# Side-chain swaps in a nanobody against a DUF6922 protein

The target was a DUF6922 domain-containing protein from Bacteroidota.

Target sequence: MKKLRNSSQKPNLHPKFFWDTDIDKLDWQKAYLAVIARIIERGGQDEIDEIVYFYGYKKVIKAIRDEIHFLPDYAIDDALKFFPELEKEKMHCYLNRKDKPYHWI

Starting nanobody, numbered sequentially along the chain: DVQLVESGGGLVQPGGSLRLSCAASGFTIIDYIVGWFRQAPGKEREFIGSIYRSYDLEFYAVSEKGRFTISRDNSKNTLYLQMNSLRPEDTAVYYCAAAKAEDDPKYSYWGQGTLVTVSS

Co-folded model of the target and the binder:
Amino acid sequence: MKKLRNSSQKPNLHPKFFWDTDIDKLDWQKAYLAVIARIIERGGQDEIDEIVYFYGYKKVIKAIRDEIHFLPDYAIDDALKFFPELEKEKMHCYLNRKDKPYHWI
Amino acid sequence: DVQLVESGGGLVQPGGSLRLSCAASGFTIIDYIVGWFRQAPGKEREFIGSIYRSYDLEFYAVSEKGRFTISRDNSKNTLYLQMNSLRPEDTAVYYCAAAKAEDDPKYSYWGQGTLVTVSS
């Protein structure tokens, strides 16, 4: 358990992206969906490259396509630019948003 | 008038489970970042986890080691913390809190707390 925690390390991401948490004690494996969504919304290419490095390309793609249930339109567009492999019509975050009110400021 | 009220605390044996509730009034929790914190005797308040506004996307502190789940019921304007496999070191006062998103990057609203005691 200590070995796994010490070797799991954290991604190299600026604390400003996670002000609402305790970034030094965050469970990066349990929170991977929230981390990926946050970086798609607020990060640039450097941060995208970092989450791909930390989580792996396959896991990031699967998260965006199948596991994240809502993103605003601009974040969906950004995800498609960052990951040209993705198809909007197959993304659950796109398909599901028709039934949810928009709550962004 | 913004108010958060925690409930569901109590005495539980090690290995047991509890579900805490946080009823919100004066605002709609789906528009906020909402989270759970705790403070054990003689320790600083620590972050447990949060849920990001209109999504079921959660952040969790590593200290809970995957035993806790945050959820909400928007129809009841209520935030929940499901705690499983409880241990004596989980004994603390548990607080819910709310933050307005980008405009005010801090938790501005706090509940009164609910005491959880894990003891054989």

Every structure and outcome here reflects a computed view of the interface, not a laboratory measurement.

## 1. Ser54 to Tyr

Ser54, in the nanobody's CDR2, only grazed target Phe70 and His103. In silico, the Tyr variant's affinity improved over the starting design. The new ring rested against Phe70, probably burying nonpolar surface that serine was too small to cover. This variant became the template, the best design so far and the base for further swaps.

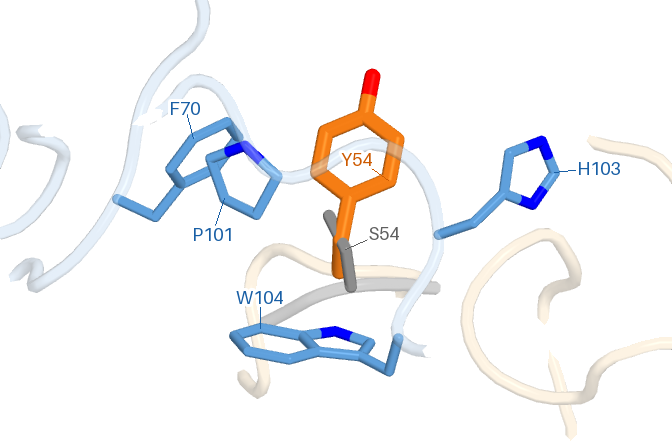
Ser54 to Tyr, with the old side chain gray, the new one orange, and target Phe70, Pro101, His103 and Trp104 blue. Dashes in these pictures mark polar contacts in a single prediction; only those that persist from model to model count as bonds in the text.

## 2. Ile33 to Leu and Tyr52 to His

Ile33 in CDR1 lay against target Trp19 and Asp20, while Tyr52 in CDR2 leaned on target Arg38 and hydrogen-bonded to it and Glu41. Placed in the template, the two swaps shifted predicted binding sharply for the worse. The nanobody could not be positioned reliably. Leucine branches differently and histidine has a shorter reach, so either could have spoiled the fit.

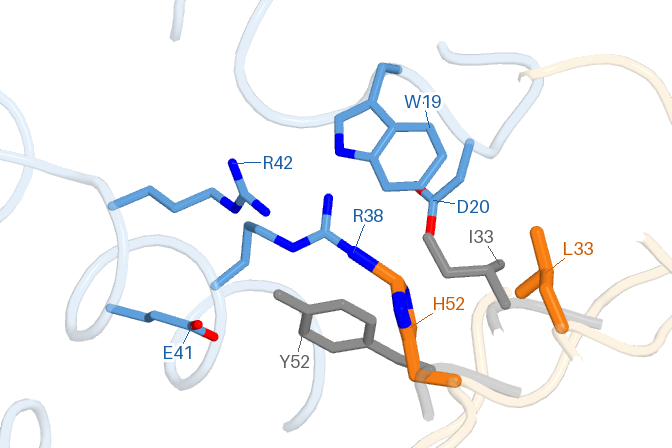
Ile33 to Leu and Tyr52 to His, with target Trp19, Asp20, Arg38 and Glu41.

## 3. Ala101 to Tyr

Ala101 in CDR3 made only glancing contact with target Trp19 and Arg42. The modelled interface with tyrosine was much worse than the template's. No dependable binding geometry emerged to show why, though the loop as it then stood may have struggled to accommodate the ring.

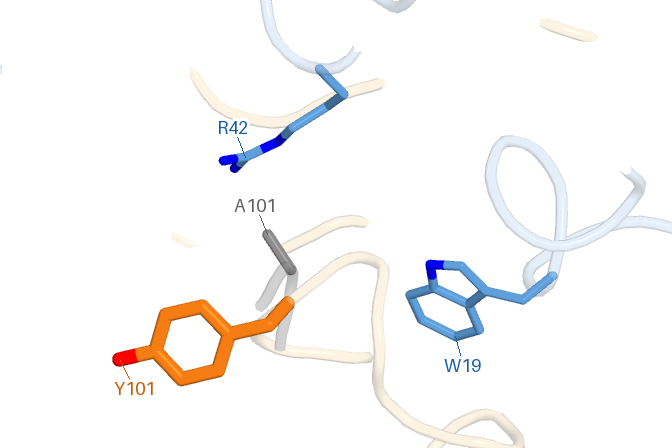
Ala101 to Tyr, beside target Trp19 and Arg42.

## 4. Lys106 to Trp

Lys106, also in CDR3, just brushed target Trp19. Computed affinity for the Trp variant fell far below the template's, and its placement was uncertain. Exchanging a flexible, charged chain for a rigid indole, with its neighbours unchanged, may have disturbed the loop.

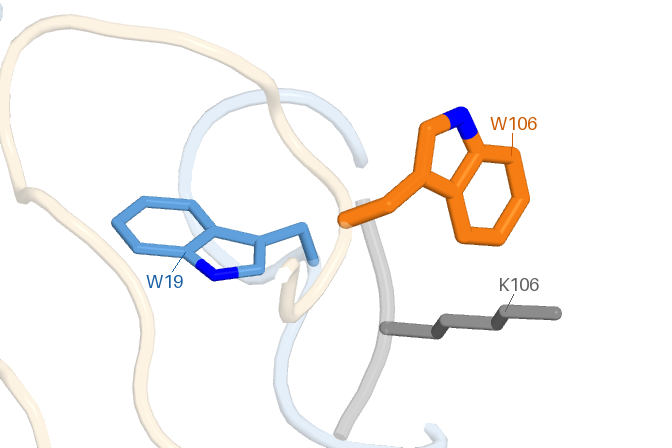
Lys106 to Trp, beside target Trp19.

## 5. Ile30 to Trp, Asp31 to Trp and Ile33 to Arg

In CDR1, Ile30 skimmed target Tyr102, Asp31 had no consistent partner, and Ile33 sat against target Trp19 and Asp20. Together these swaps moved predicted binding strongly in the wrong direction, leaving no clear docking arrangement. A charge replacing the compact hydrophobe beside Trp19 was a plausible cause, but so was the bulk of two tryptophans.

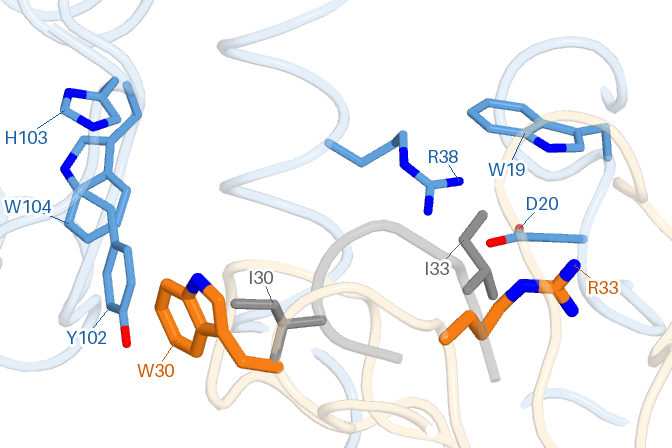
Ile33 to Arg and Ile30 to Trp, with target Trp19, Asp20, Tyr102 and Trp104.

## 6. Glu58 to Ala

Glu58 in CDR2 had only marginal contact with target Ala31 and Ala34. With alanine there, the interface was predicted to be far poorer than the template's, and the complex was ill defined. Such faint contacts did not explain a loss this large.

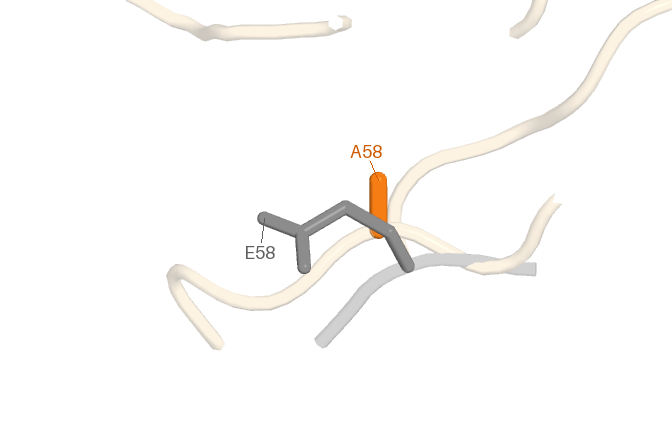
Glu58 to Ala, overlaid on the template's pose, with no target residue near enough to draw.

## 7. Ala101 to Tyr, Pro105 to Arg and Lys106 to Trp

In the template, all three CDR3 residues lightly touched target Trp19, and Ala101 also grazed target Arg42. In silico, this variant's affinity rose above the template's, and all three swaps were carried forward.

Tyr101 lay against target Trp19 and Arg42 and hydrogen-bonded to Glu41 and Arg42. Arg105 made a backbone hydrogen bond to Trp19, and Trp106 rested on target Asp20. Elsewhere in the nanobody, Asp104 gained a salt bridge to Arg42, Arg53 no longer sat near that like charge, and Ala99 lost its Trp19 contact.

Tyr101 and Trp106 had each been very damaging alone. Replacing the proline may have let the loop rearrange to seat both rings, but that swap was never tested by itself, so the credit belonged to the combination.

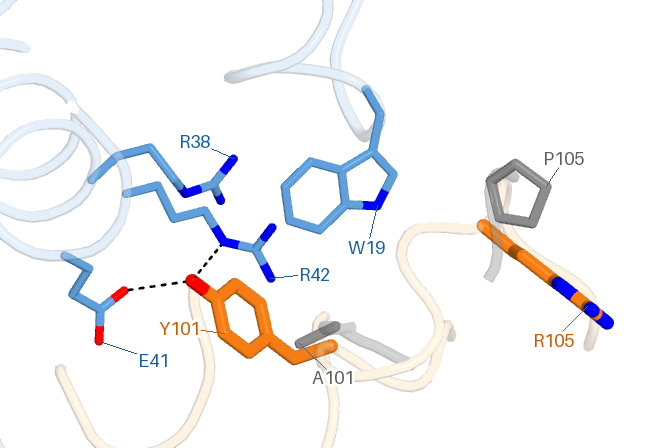
Ala101 to Tyr and Pro105 to Arg, with target Trp19, Arg38, Glu41 and Arg42.

## 8. Phe59 to Tyr and Tyr101 to Arg

Phe59 in CDR2 nestled among target Phe18, Thr21, Leu26, Ala34, Val35 and Arg38, while Tyr101 in CDR3 engaged target Trp19, Glu41 and Arg42. Introducing both swaps greatly weakened predicted binding and gave no trustworthy arrangement. A hydroxyl may have been costly to bury in the largely nonpolar pocket, or arginine may have been repelled by Arg42; the effects could not be separated.

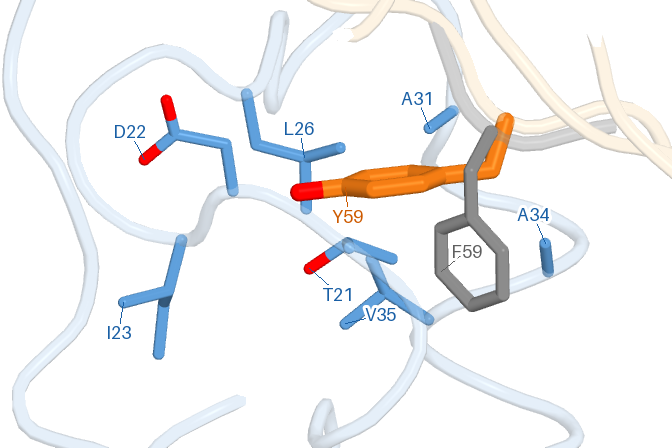
Phe59 to Tyr, overlaid on the template's pose, with target Thr21, Leu26, Ala34 and Val35.

## 9. Arg53 to Phe and Tyr54 to Trp

Both CDR2 residues now faced target Trp104, Arg53 touching it lightly and Tyr54 more fully. The computed interface with both swaps was better, and this variant became the template.

Trp54 spread across target Phe70, Leu71, Pro72 and Trp104, whereas Phe53 found no lasting partner. Nanobody Ile30 picked up target Trp104, and Tyr55 gained target Ala37 and Leu71, although Tyr52 lost its packing with Arg38 and its hydrogen bond to Glu41. Broader hydrophobic contact probably outweighed those losses, but neither swap could be credited alone.

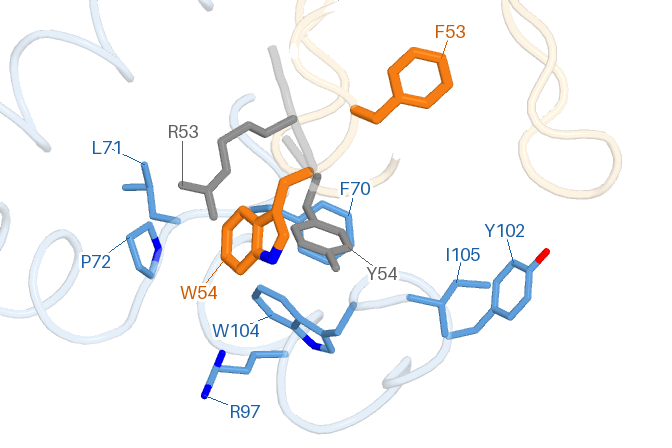
Arg53 to Phe and Tyr54 to Trp, with target Phe70, Leu71, Pro72 and Trp104.

## 10. Tyr55 to Ser and Glu58 to Ala

In CDR2, Tyr55 contacted target Ala37, Leu71 and Pro72 and hydrogen-bonded to Glu41, while Glu58 skimmed target Ala31 and Ala34. Modelled affinity declined steeply relative to the template. The nanobody docked differently, with Ser55 just reaching target Lys25 and Ala58 making no stable contact. Losing the tyrosine probably hurt, but Glu58 to Ala had already been very harmful alone in an earlier template.

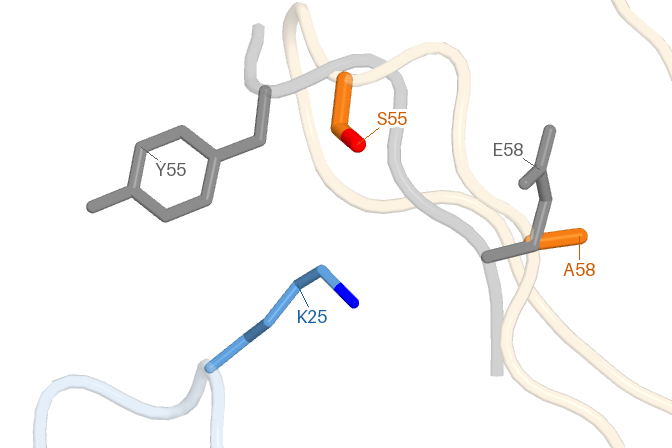
Tyr55 to Ser and Glu58 to Ala, with the template overlaid on the new pose and target Lys25 shown.

## 11. Trp54 to Tyr

Trp54 in CDR2 covered target Phe70, Leu71, Pro72 and Trp104. Putting tyrosine back left predicted binding about where it was, and the template kept Trp54. Tyr54 retained Leu71 and Pro72 and reached target Lys100. Either aromatic apparently served, which suggested that the gain in variant 9 was not simply due to a larger ring.

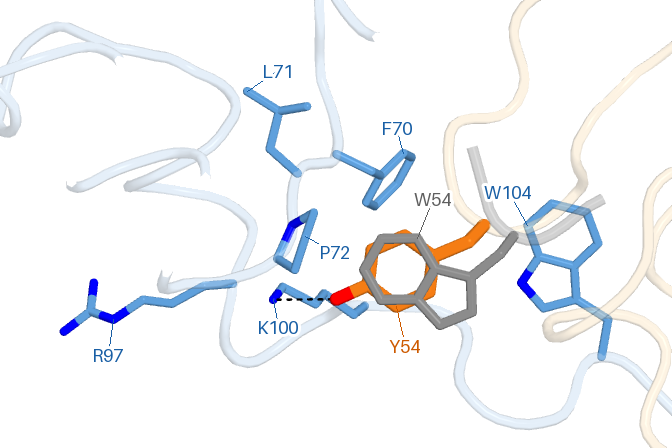
Trp54 to Tyr, with target Phe70, Leu71, Pro72, Lys100 and Trp104.

## 12. Asp104 to Ser

Asp104 in CDR3 sat against target Trp19 and formed a salt bridge with target Arg42. The serine variant's interface was expected to be much worse than the template's, and its binding mode was unresolved. A neutral serine cannot pair charges with arginine, so the missing salt bridge was the likeliest cause.

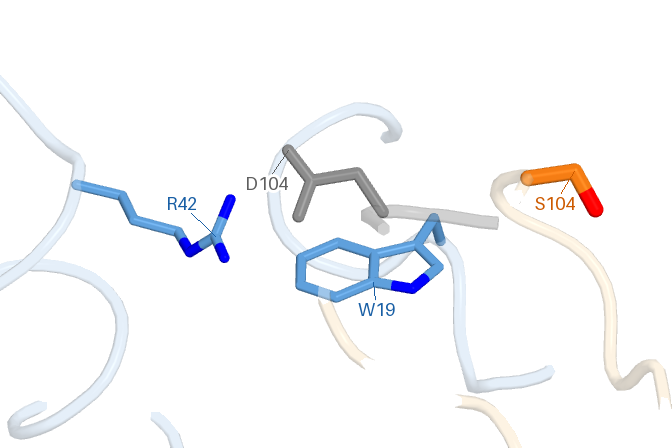
Asp104 to Ser, overlaid on the template's pose, with target Trp19 and Arg42.

## 13. Arg105 to Leu and Trp106 to Ile

In CDR3, Arg105 made its backbone hydrogen bond to target Trp19, and Trp106 lay across Trp19 and Asp20. In silico, affinity dropped far below the template's, with no convincing placement on the target. These aliphatic residues may have failed to preserve the loop's shape or replace the indole's broad face.

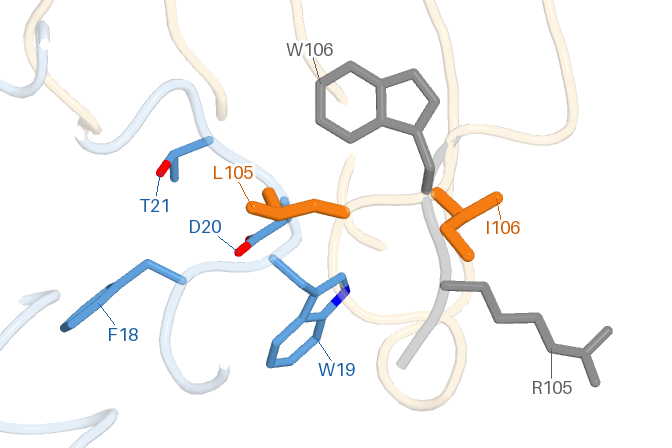
Arg105 to Leu and Trp106 to Ile, overlaid on the template's pose, with target Phe18, Trp19, Asp20 and Thr21.

## 14. Arg105 to Asn

This CDR3 swap changed only Arg105, whose link to target Trp19 ran through the backbone. In the template, asparagine shifted predicted binding very unfavorably and left the docking uncertain. That contact did not explain the loss, since asparagine has the same backbone groups. The arginine side chain may have helped organize the loop.

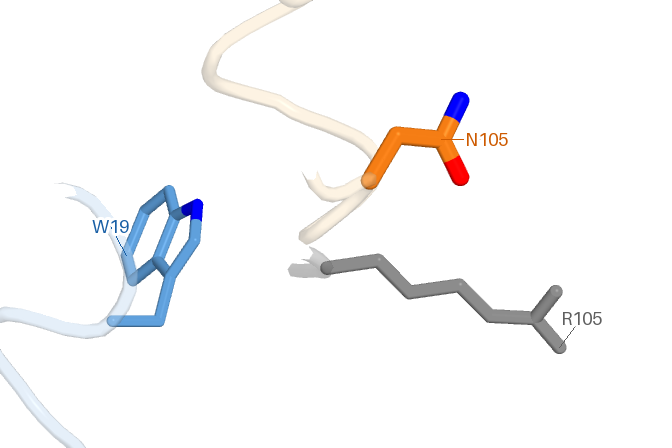
Arg105 to Asn, beside target Trp19.

## 15. Ile30 to Ser, Trp54 to Tyr and Arg105 to Thr

Ile30 in CDR1 touched target Trp104, Trp54 in CDR2 covered the patch around target Phe70, and Arg105 in CDR3 bonded to target Trp19. The modelled interface was far worse than the template's.

The nanobody shifted: Ser30 had no regular partner, Tyr54 met target Lys100 through packing and a backbone hydrogen bond, and Thr105 scarcely reached Trp19. Since Trp54 to Tyr was neutral alone, suspicion fell on the other two swaps, particularly at the sensitive position 105.

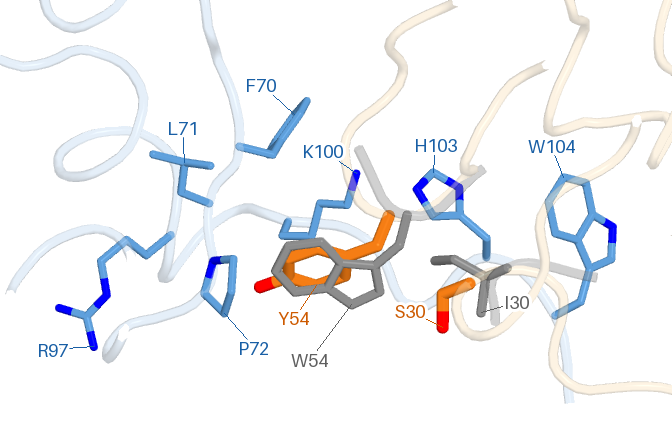
Trp54 to Tyr and Ile30 to Ser, with target Phe70, Leu71, Pro72, Lys100 and Trp104.

## 16. Tyr55 to Gly

Tyr55 in CDR2 lay against target Ala37, Leu71 and Pro72 and hydrogen-bonded to Glu41. The glycine variant's computed affinity declined severely, and no reliable complex emerged. Glycine removed both ring and hydroxyl and probably loosened the backbone, any of which could have contributed.

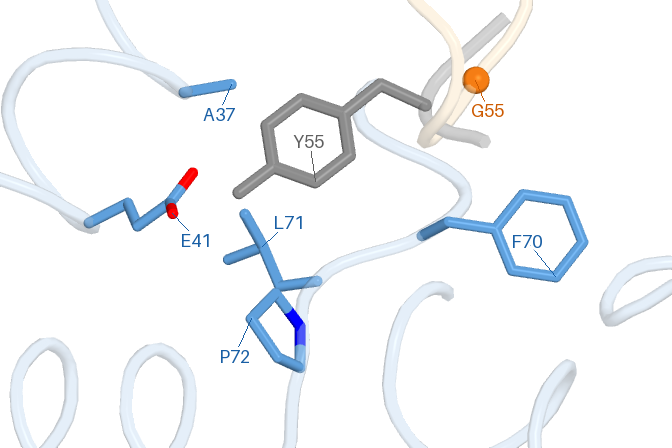
Tyr55 to Gly, overlaid on the template's pose, with target Ala37, Glu41, Leu71 and Pro72.

## The best design and what the target favored

Variant 9 was the best overall, with predicted binding far better than the start's. It carried Arg53 to Phe, Ser54 to Trp, Ala101 to Tyr, Pro105 to Arg and Lys106 to Trp.

Final sequence: DVQLVESGGGLVQPGGSLRLSCAASGFTIIDYIVGWFRQAPGKEREFIGSIYFWYDLEFYAVSEKGRFTISRDNSKNTLYLQMNSLRPEDTAVYYCAAAKYEDDRWYSYWGQGTLVTVSS

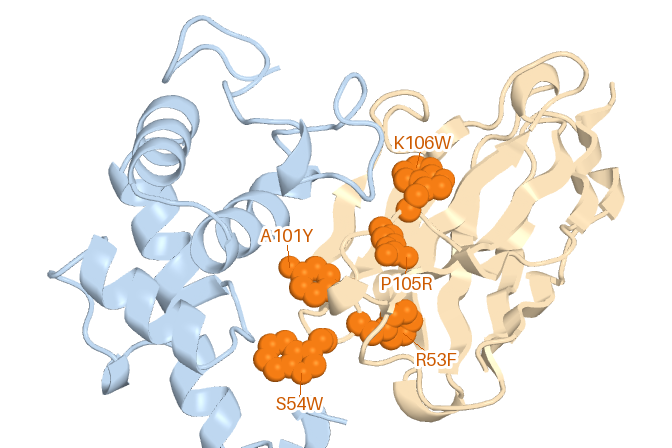
The final complex, with the target pale blue, the nanobody pale orange and side chains that differ from the start as orange spheres.

In CDR2, the predictions favored aromatics: Trp or Tyr at 54 over target Leu71 and Pro72, Tyr55 joining that patch to target Glu41, and Phe59 in the pocket around target Phe18, Leu26 and Val35. In CDR1, they favored keeping hydrophobic Ile30 against target Trp104 and Ile33 against target Trp19, although these two and Phe59 were only changed alongside other residues.

In CDR3, they favored Tyr101, Arg105 and Trp106 as a set around target Trp19, with an acidic residue at 104 facing target Arg42. Nanobody Tyr107 and framework Phe47, Tyr60, Val62 and Glu64 added contacts along the target from Asp20 to Lys30, but were never varied.

The predictions argued against shrinking nanobody Tyr55, neutralizing Asp104, adding either CDR3 ring alone, or assuming that Glu58 and Arg105 were free to change because their side chains made little contact with the target.